Student: A lysine sits on a loop beside the strands that form most of this site. The target is a MaoC-like domain-containing protein from Gammaproteobacteria, and the binder is a nanobody.

The target sequence is: MSEQLCGQSDWFTISQEQINQFADVTKDHQYLHVDPERASKTPLGGTIAHGFLYLSLLPHLMLEALLEKIGQVTILNYGVNRLRFITPVRADSSIRLNWAVLSDQKKGEGRLLTIEVIIETQKGGKPAMMAEWLLYIVDE

The starting nanobody is: QLQLVESGGGLVQAGGSMRLSCAASGSVKYYYMGWHRQAPGKQRELVAAIVSFVTTYDDSVKGRFTISRDNTKNTVYLQMNSLKVEDTAVYYCAREDLYFDEPPYWGQGTQVTVSS

Computed backbone of the complex, before any changes:
């Protein structure tokens, strides 16, 4: 691995309560997320977090560490490339974010960071999610 | 059709080093690539895996083995240092699709024998 701007979060546990709150906010109450009795009867063996929930956790898991490395700048969420949800995340299990800056290119008056993001689960194996997260940096 | 060819195995004394190579006939970059091993009378076990820049290792090899990848050569490596007799096994390269639930593609394996 060449020298590059990267990091790894601490383990973060996604509780059933957090999943239920996300379901309420997003209006996505599919039984696989919110009904433990019914979900336990599926091959998954229990409820799972929404993929968009742990996608939405990226700022919490990464931005403080990123800003420590690049300085105090204004960052805008520009987009996401090649997002894939791979393995499900069971309720009350833990995830960890791995991230690496792939490119930092001038764009208009600011810069565009392309960041590879990979969420792993504590059980190991294939990741829960992979994507390229695009952040636009507004120079101060 | 994807082909995986392992090389670099052989006989080595305990404490020695060895580097295995797995040449793929297709891309390795956005796949879950792994080295597995199977000792006589034992089940095949994952030793190390890499997806993009993220690597994982079995506890028995942490600090001694390093998995790496060269995307331009479509090749995955396993650097094995401080080898122990218990590392003796047939080592297999595997490629798994991340998105579709398909069986892994396996290489034919390469024998690693660590003598005392």
């Amino acid at each position: 691995m060449s020298e590059q701007l990267c990091g790894q979060s601490d383990w973060f546990t996604i509780s059933q309560e957090q999943i239920n709150q996300f379901a309420d906010v997003t209006k996505d109450h599919q039984y696989l997320h919110v009904d433990p009795e019914r979900a336990s009867k599926t091959p998954l063996g229990g409820t799972i977090a929404h993929g968009f929930l742990y996608l939405s956790l990226l700022p919490h898991l990464m931005l403080e560490a990123l800003l420590e490395k690049i300085g105090q700048v204004t960052i805008l969420n520009y987009g996401v490339n090649r997002l894939r949800f791979i393995t499900p995340v069971r309720a009350d299990s833990s995830i960890r974010l791995n991230w690496a800056v792939l490119s930092d290119q001038k764009k208009g008056e600011g810069r565009l960071l392309t960041i590879e993001v990979i969420i792993e689960t504590q059980k190991g194996g294939k990741p829960a999610m992979m994507a390229e997260w695009l952040l636009y940096i507004v120079d101060e | 059709q994807l082909q995986l060819v392992e090389s670099g195995g052989g006989l080595v004394q305990a404490g020695g080093s060895m580097r295995l190579s797995c040449a793929a006939s297709g891309s390795v970059k956005y796949y879950y690539m792994g080295w597995h091993r199977q000792a006589p009378g034992k089940q095949r076990e994952l030793v190390a895996a890499i997806v993009s820049f993220v690597t994982t290792y079995d506890d028995s090899v942490k600090g001694r083995f390093t998995i790496s990848r060269d995307n331009t050569k479509n090749t995955v490596y396993l650097q094995m240092n401080s080898l122990k007799v218990e590392d003796t096994a047939v080592y297999y390269c595997a490629r798994e699709d991340l998105y579709f639930d398909e069986p892994p593609y396996w290489g034919q394996g390469t024998q690693v024998t660590v003598s005392s």

How does the binder meet that lysine and its surroundings?

Tutor: Every structure and outcome here is predicted, and none is measured. Numbering runs sequentially along each chain, not by an antibody scheme. The lysine is the target's Lys126. It lies against the binder's Tyr32 in CDR1, and CDR3 holds it through a salt bridge from Glu96 and a backbone hydrogen bond from Asp97. Nearby, the binder's Leu98 and Tyr99 meet the target's Ile86, while CDR2 covers a strand surface that includes the target's Asn98, Ala100, Glu116 and Ile118.

Student: Taking that nanobody as the working design, what does Tyr30Asp + Tyr32Asp + Phe53Arg do?

Tutor: The mutant ranks worse and is set aside. Tyr30 in CDR1 normally rests on the target's Arg82, Tyr32 on the lysine loop, and Phe53 in CDR2 on the strands around the target's Trp99 and Ile118. With all three rings replaced by charges, no reliable pose emerges. Lost packing is a likely cause, but no single swap can be blamed.

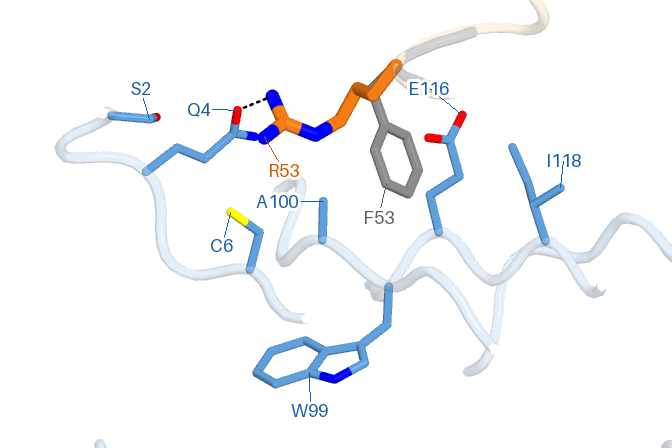
Phe53Arg near the target's Trp99, Ala100, Glu116 and Ile118, with the old side chain gray, the new one orange and target residues blue. Only one of the repeated predictions is pictured each time, with dashes for its possible hydrogen bonds; only those that persist from model to model count as bonds in the text.

Student: What about Ser52Leu in CDR2?

Tutor: It is predicted to bind more tightly and becomes the working design. Serine's hydrogen bond to the target's Glu116 gives way to leucine packing against Ala100, Glu116 and Ile118, so added nonpolar contact may be the benefit. The pose also shifts, which complicates that reading. The binder's Tyr30 reaches the target's Leu102, Val51 reaches Ile118, Phe53 trades Glu116 and Ile118 for Cys6, and Tyr32 leaves Gly125.

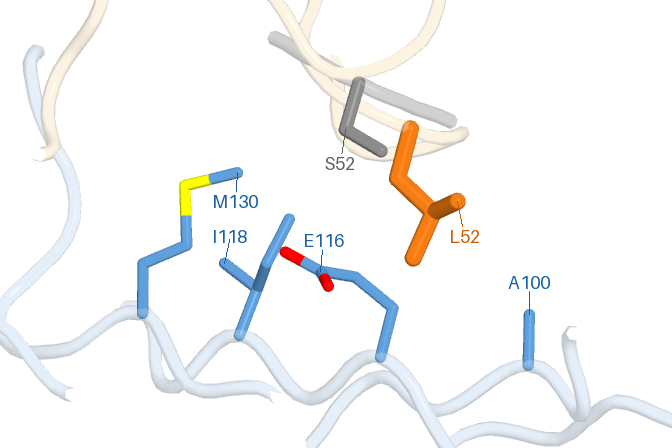
Ser52Leu beside the target's Ala100, Glu116 and Ile118.

Student: How does Tyr30Phe + Leu98Ile + Tyr99Trp compare with that?

Tutor: It ranks far worse. In the working design, CDR3's Leu98 nestles among the target's Ile86, Lys126, Pro127 and Met130. Its neighbor Tyr99 lies along the target's Arg82, Leu83, Arg84, Met130 and Ala131, and hydrogen bonds to Glu116 and the Ala131 backbone. The mutant cannot be placed with confidence. A differently branched side chain and a larger ring may fit poorly here, though Tyr30 loses its hydroxyl too.

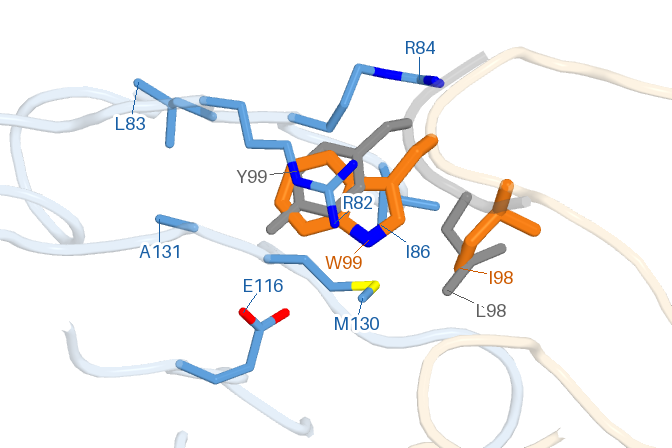
Leu98Ile + Tyr99Trp with the target's Arg82, Arg84, Ile86 and Met130.

Student: And Leu52Phe + Val54His?

Tutor: The predicted effect is strongly negative. Both original CDR2 side chains touch the target's Ile118, and Val54 also meets its Asn98 and Glu120. Rigid rings may be too bulky against these strands, but there is no dependable pose to confirm that.

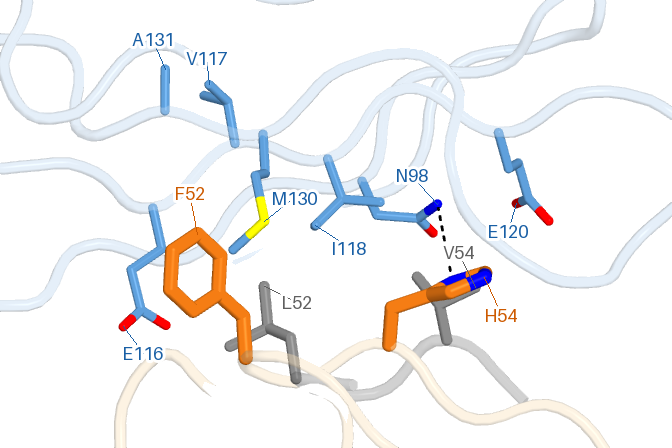
Leu52Phe + Val54His over the target's Asn98, Glu116, Ile118 and Glu120.

Student: What happens with Phe53Met + Asp101Gly?

Tutor: This mutant is predicted to bind much more weakly. It gives up the ring lying against the target's Cys6, Asn98 and Trp99, along with the salt bridge from CDR3's Asp101 to the target's Arg84. Its placement is uncertain, and either loss could matter.

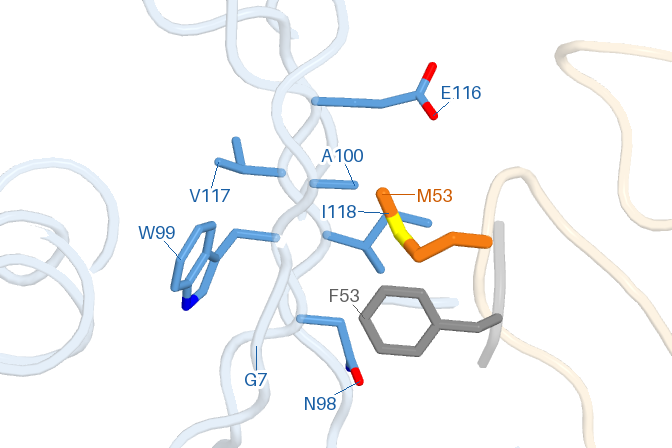
Phe53Met near the target's Asn98, Trp99 and Ala100.

Student: What does Tyr99Phe do alone?

Tutor: It ranks worse. Phenylalanine keeps most of the packing and the backbone hydrogen bond to the target's Arg84, but no longer rests against that residue or bonds to Glu116 and Ala131. The binder's Thr56 in CDR2 also loses its hold on the target's Gly125. Since only a hydroxyl is removed, that group probably helps seat the binder.

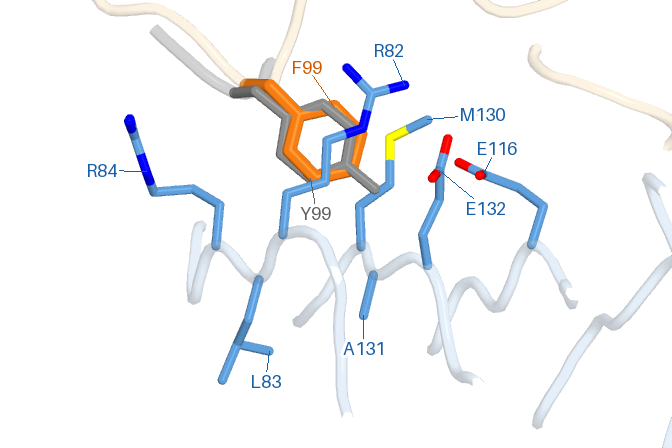
Tyr99Phe among the target's Arg82, Arg84, Glu116 and Ala131.

Student: And Tyr32His in CDR1?

Tutor: The predicted effect is negative. Tyrosine leans on the target's Lys126, whereas histidine only grazes it. A smaller, more polar ring may cover the lysine's hydrocarbon stem less well.

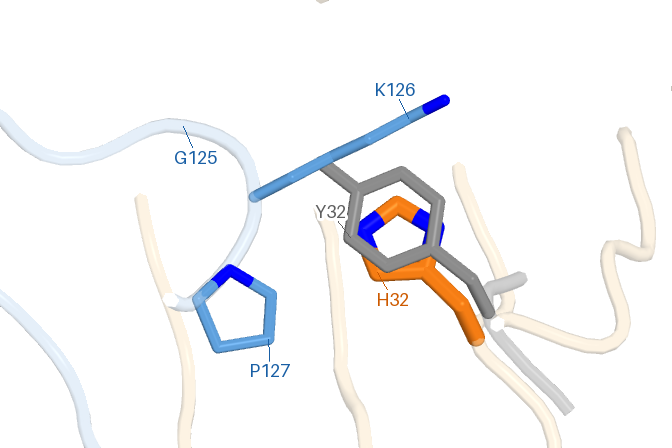
Tyr32His beside the target's Gly125, Lys126 and Pro127.

Student: How does Tyr32Leu + Val51Leu + Asp101Trp fare?

Tutor: It ranks far worse. The swaps remove the ring on the target's Lys126, enlarge a CDR2 side chain already against Ile118 and Met130, and eliminate the charge paired with Arg84. No trustworthy arrangement results, so crowding and lost contacts cannot be told apart.

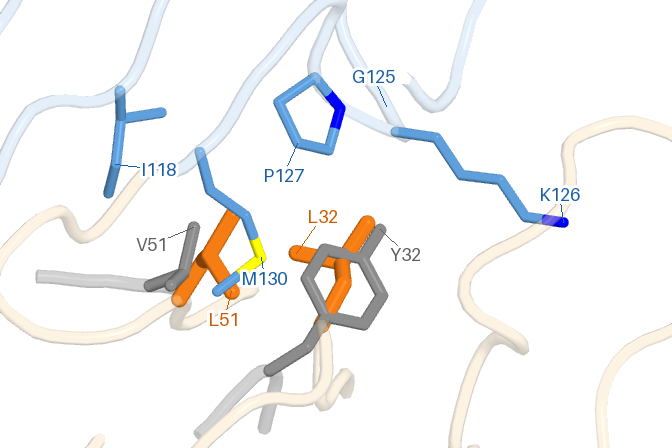
Tyr32Leu + Val51Leu with the target's Ile118, Lys126 and Met130.

Student: What about Tyr32Gln + Leu52Asn + Leu98Met?

Tutor: Much weaker binding is predicted, with no settled pose. Polar amides replace side chains that cover the target's Lys126 and its Ala100 and Ile118 patch, while flexible methionine replaces the leucine beside Ile86 and Pro127. Burying amides without hydrogen bond partners is costly, which may contribute.

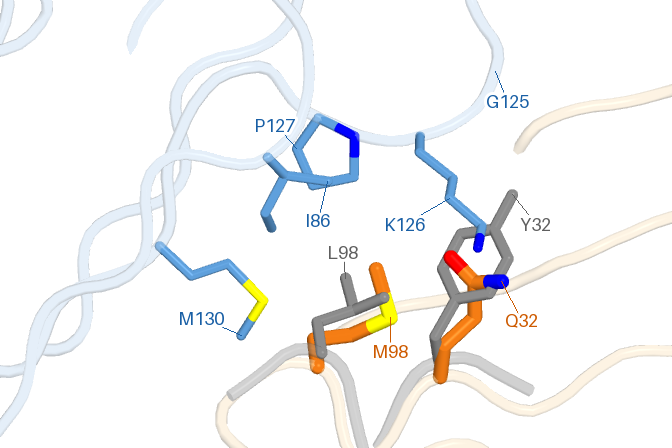
Tyr32Gln + Leu98Met near the target's Ile86, Lys126, Pro127 and Met130.

Student: What comes of Tyr30Gly + Phe100Arg?

Tutor: The predicted effect is positive, and both swaps join Leu52 in the working design. Glycine gives up tyrosine's contact with the target's Leu102 and only brushes Met130. At CDR3 position 100, arginine skims the target's Arg84 just as phenylalanine does, and the binder's Tyr99 loses contact with Leu83. These contacts do not explain the gain, though they suggest that neither ring is essential.

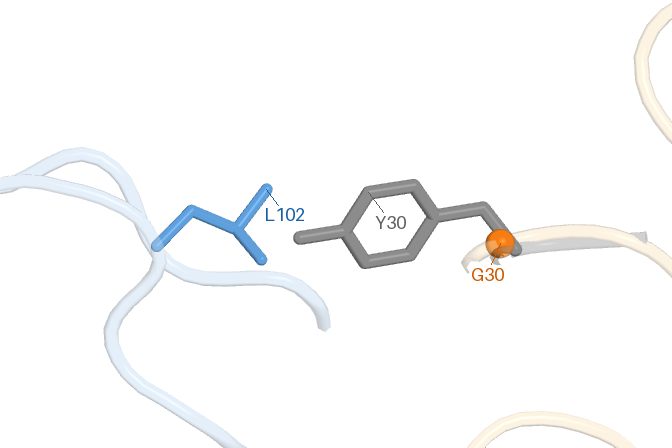
Tyr30Gly with the target's Leu102.

Student: From there, what does Tyr32Phe do?

Tutor: It ranks about the same, so the working design keeps tyrosine. Phenylalanine extends the contact from the target's Lys126 to Gly125 and Pro127 without a clear benefit. The hydroxyl appears dispensable at this position.

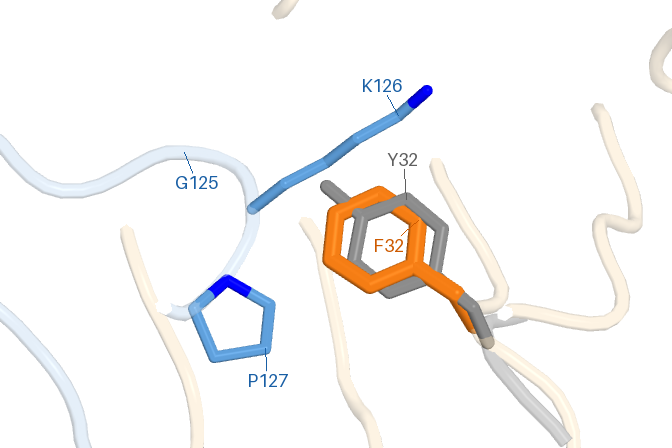
Tyr32Phe against the target's Gly125, Lys126 and Pro127.

Student: And the combination Tyr32Phe + Leu52Ser + Arg100Thr?

Tutor: This mutant ranks better, and all three swaps enter the working design. Phe32 again spans the lysine loop, Ser52 recovers its hydrogen bond to the target's Glu116, and Thr100 has little contact with Arg84. The binder's Phe53 gains the target's Ala100, Val54 takes over Ile118 from Val51, and Tyr99 loses its bond to Glu116. Leucine outranks serine in the starting background, so either that preference depends on context or another swap outweighs it. Removing a positive charge near the target's Arg84 might help, but no mutant isolates that change.

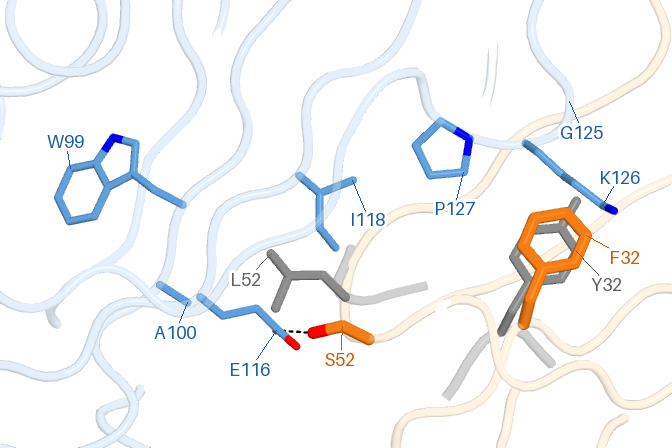
Tyr32Phe + Leu52Ser with the target's Glu116, Ile118, Lys126 and Pro127.

Student: How about Phe32Asp + Tyr99Glu?

Tutor: It is predicted to bind far more weakly. Asp32 has no lasting contact with the target, and the binder's Thr56 no longer rests against Gly125. Glu99 forms a salt bridge with the target's Arg82 and keeps the backbone bond to Arg84, but abandons Leu83, Met130 and Ala131. The new charge pair apparently cannot make up for the two rings.

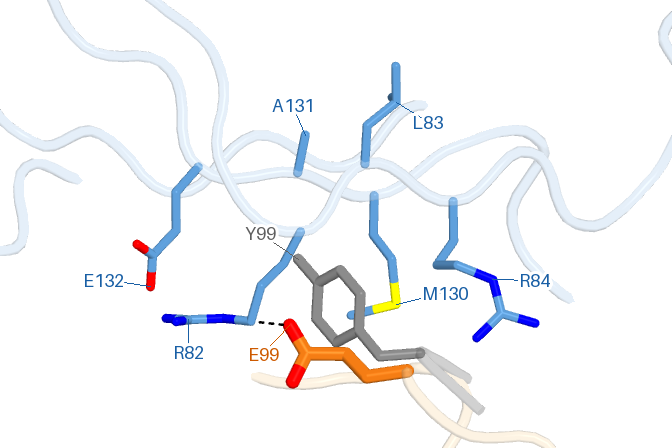
Tyr99Glu among the target's Arg82, Arg84, Met130 and Ala131.

Student: What is the effect of Phe32Tyr + Tyr99Phe + Thr100Pro?

Tutor: The predicted effect is strongly negative. Tyr32 gains a hydrogen bond to the target's Gly125 backbone, but Phe99 leaves its strand site and makes a backbone bond to Lys126 instead, while Pro100 just brushes Ile86. The binder's Thr56 loses Gly125, and Leu98 loses Lys126. Because Tyr99Phe alone stays in its site in an earlier background, proline's restricted backbone may be helping to reshape CDR3.

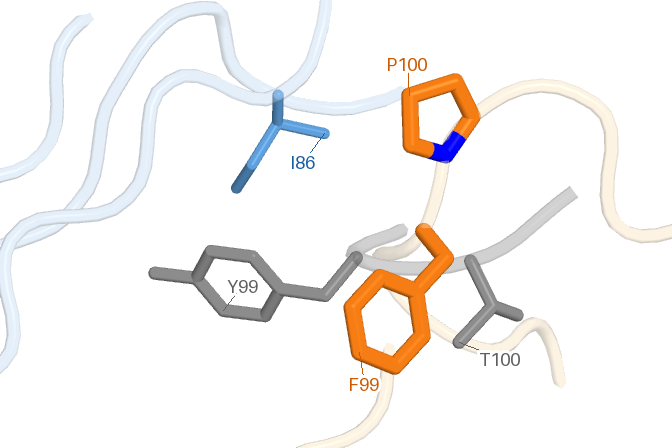
Tyr99Phe + Thr100Pro near the target's Ile86, with the old binder laid onto the new pose.

Student: And Val51Ser + Thr100Asp + Asp101Ser?

Tutor: That ranks worse. Val51 sits against the target's Met130, whereas serine only grazes Ile118. Ser101 loses the salt bridge to the target's Arg84, and Asp100 does not take it over, which suggests that the acid's exact position matters. The binder's Phe32 also slips off Pro127, so several losses may share the blame.

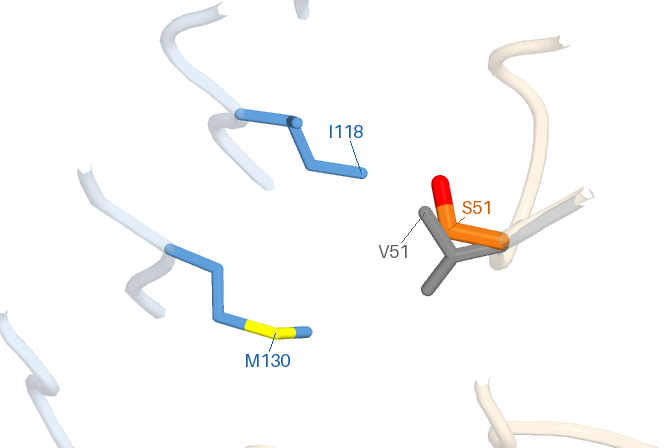
Val51Ser beside the target's Ile118 and Met130.

Student: What does Thr56Ser + Tyr99Arg + Pro104Thr give?

Tutor: Binding is predicted to be weaker. Ser56 keeps the hydrogen bond to the target's Gly125 backbone but loses threonine's packing there. Arg99 bonds to the backbone of the target's Arg82, yet brings like charges together, and the binder's Asp101 loses its salt bridge. Repulsion is a plausible cause. Position 104 in CDR3 has no stable target contact with either residue.

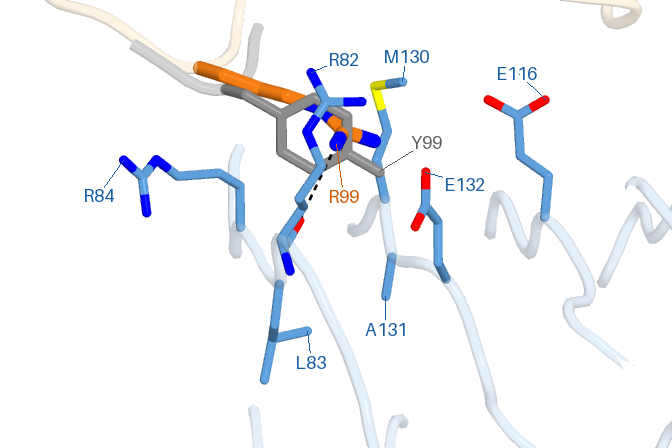
Tyr99Arg among the target's Arg82, Arg84 and Met130.

Student: How does Ser52Tyr + Leu98Glu + Tyr99Thr do?

Tutor: It ranks far worse and has no convincing pose. A bulky ring replaces the serine bonded to the target's Glu116, a charge replaces the leucine among Ile86, Pro127 and Met130, and threonine is probably too short to reach Ala131 as tyrosine does. Any of these could disrupt the fit.

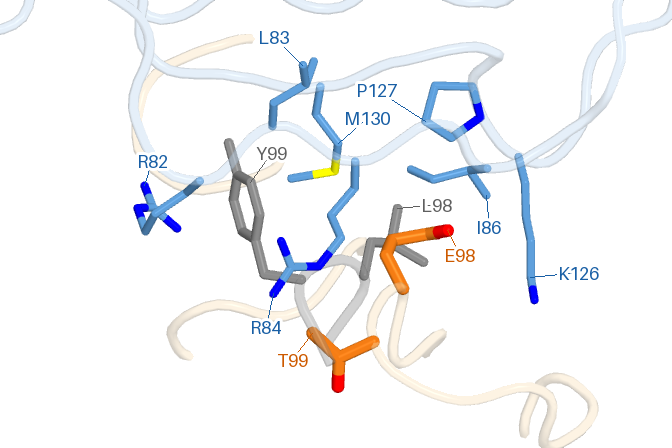
Leu98Glu + Tyr99Thr with the target's Arg82, Arg84, Ile86, Pro127 and Met130.

Student: Which design ranks best overall?

Tutor: It is the working design carrying Tyr30Gly + Tyr32Phe + Phe100Thr relative to the start, with serine back at position 52. It ranks far better than the starting nanobody, and its interface is predicted with confidence.

Its sequence is: QLQLVESGGGLVQAGGSMRLSCAASGSVKGYFMGWHRQAPGKQRELVAAIVSFVTTYDDSVKGRFTISRDNTKNTVYLQMNSLKVEDTAVYYCAREDLYTDEPPYWGQGTQVTVSS

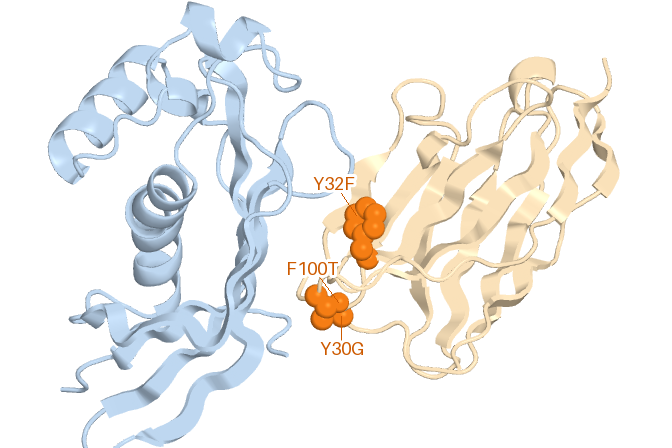
The whole final complex, with the target pale blue, the binder pale orange and side chains that differ from the start as orange spheres.

Student: So what does this target want from a binder?

Tutor: In CDR3, the predictions favor leucine at 98 against the target's Ile86, Pro127 and Met130, and tyrosine at 99 to lie along Arg82 to Arg84 and hydrogen bond to the Ala131 backbone. Acids at binder positions 96 and 101 pair with the target's Lys126 and Arg84. The lysine loop suits phenylalanine or tyrosine at binder position 32, with Thr56 holding the target's Gly125.

In CDR2, the favored designs keep compact valines at 51 and 54 and phenylalanine at 53, with serine or leucine at 52, while binder positions 30 and 100 can do without rings. The predictions disfavor charges in place of the packing residues at 32, 53, 98 and 99, rings at 52, proline at 100 and loss of the acid at 101, though these warnings rest on combined swaps. The single swaps argue most directly for keeping the hydroxyl of Tyr99 and a six-membered aromatic ring at 32.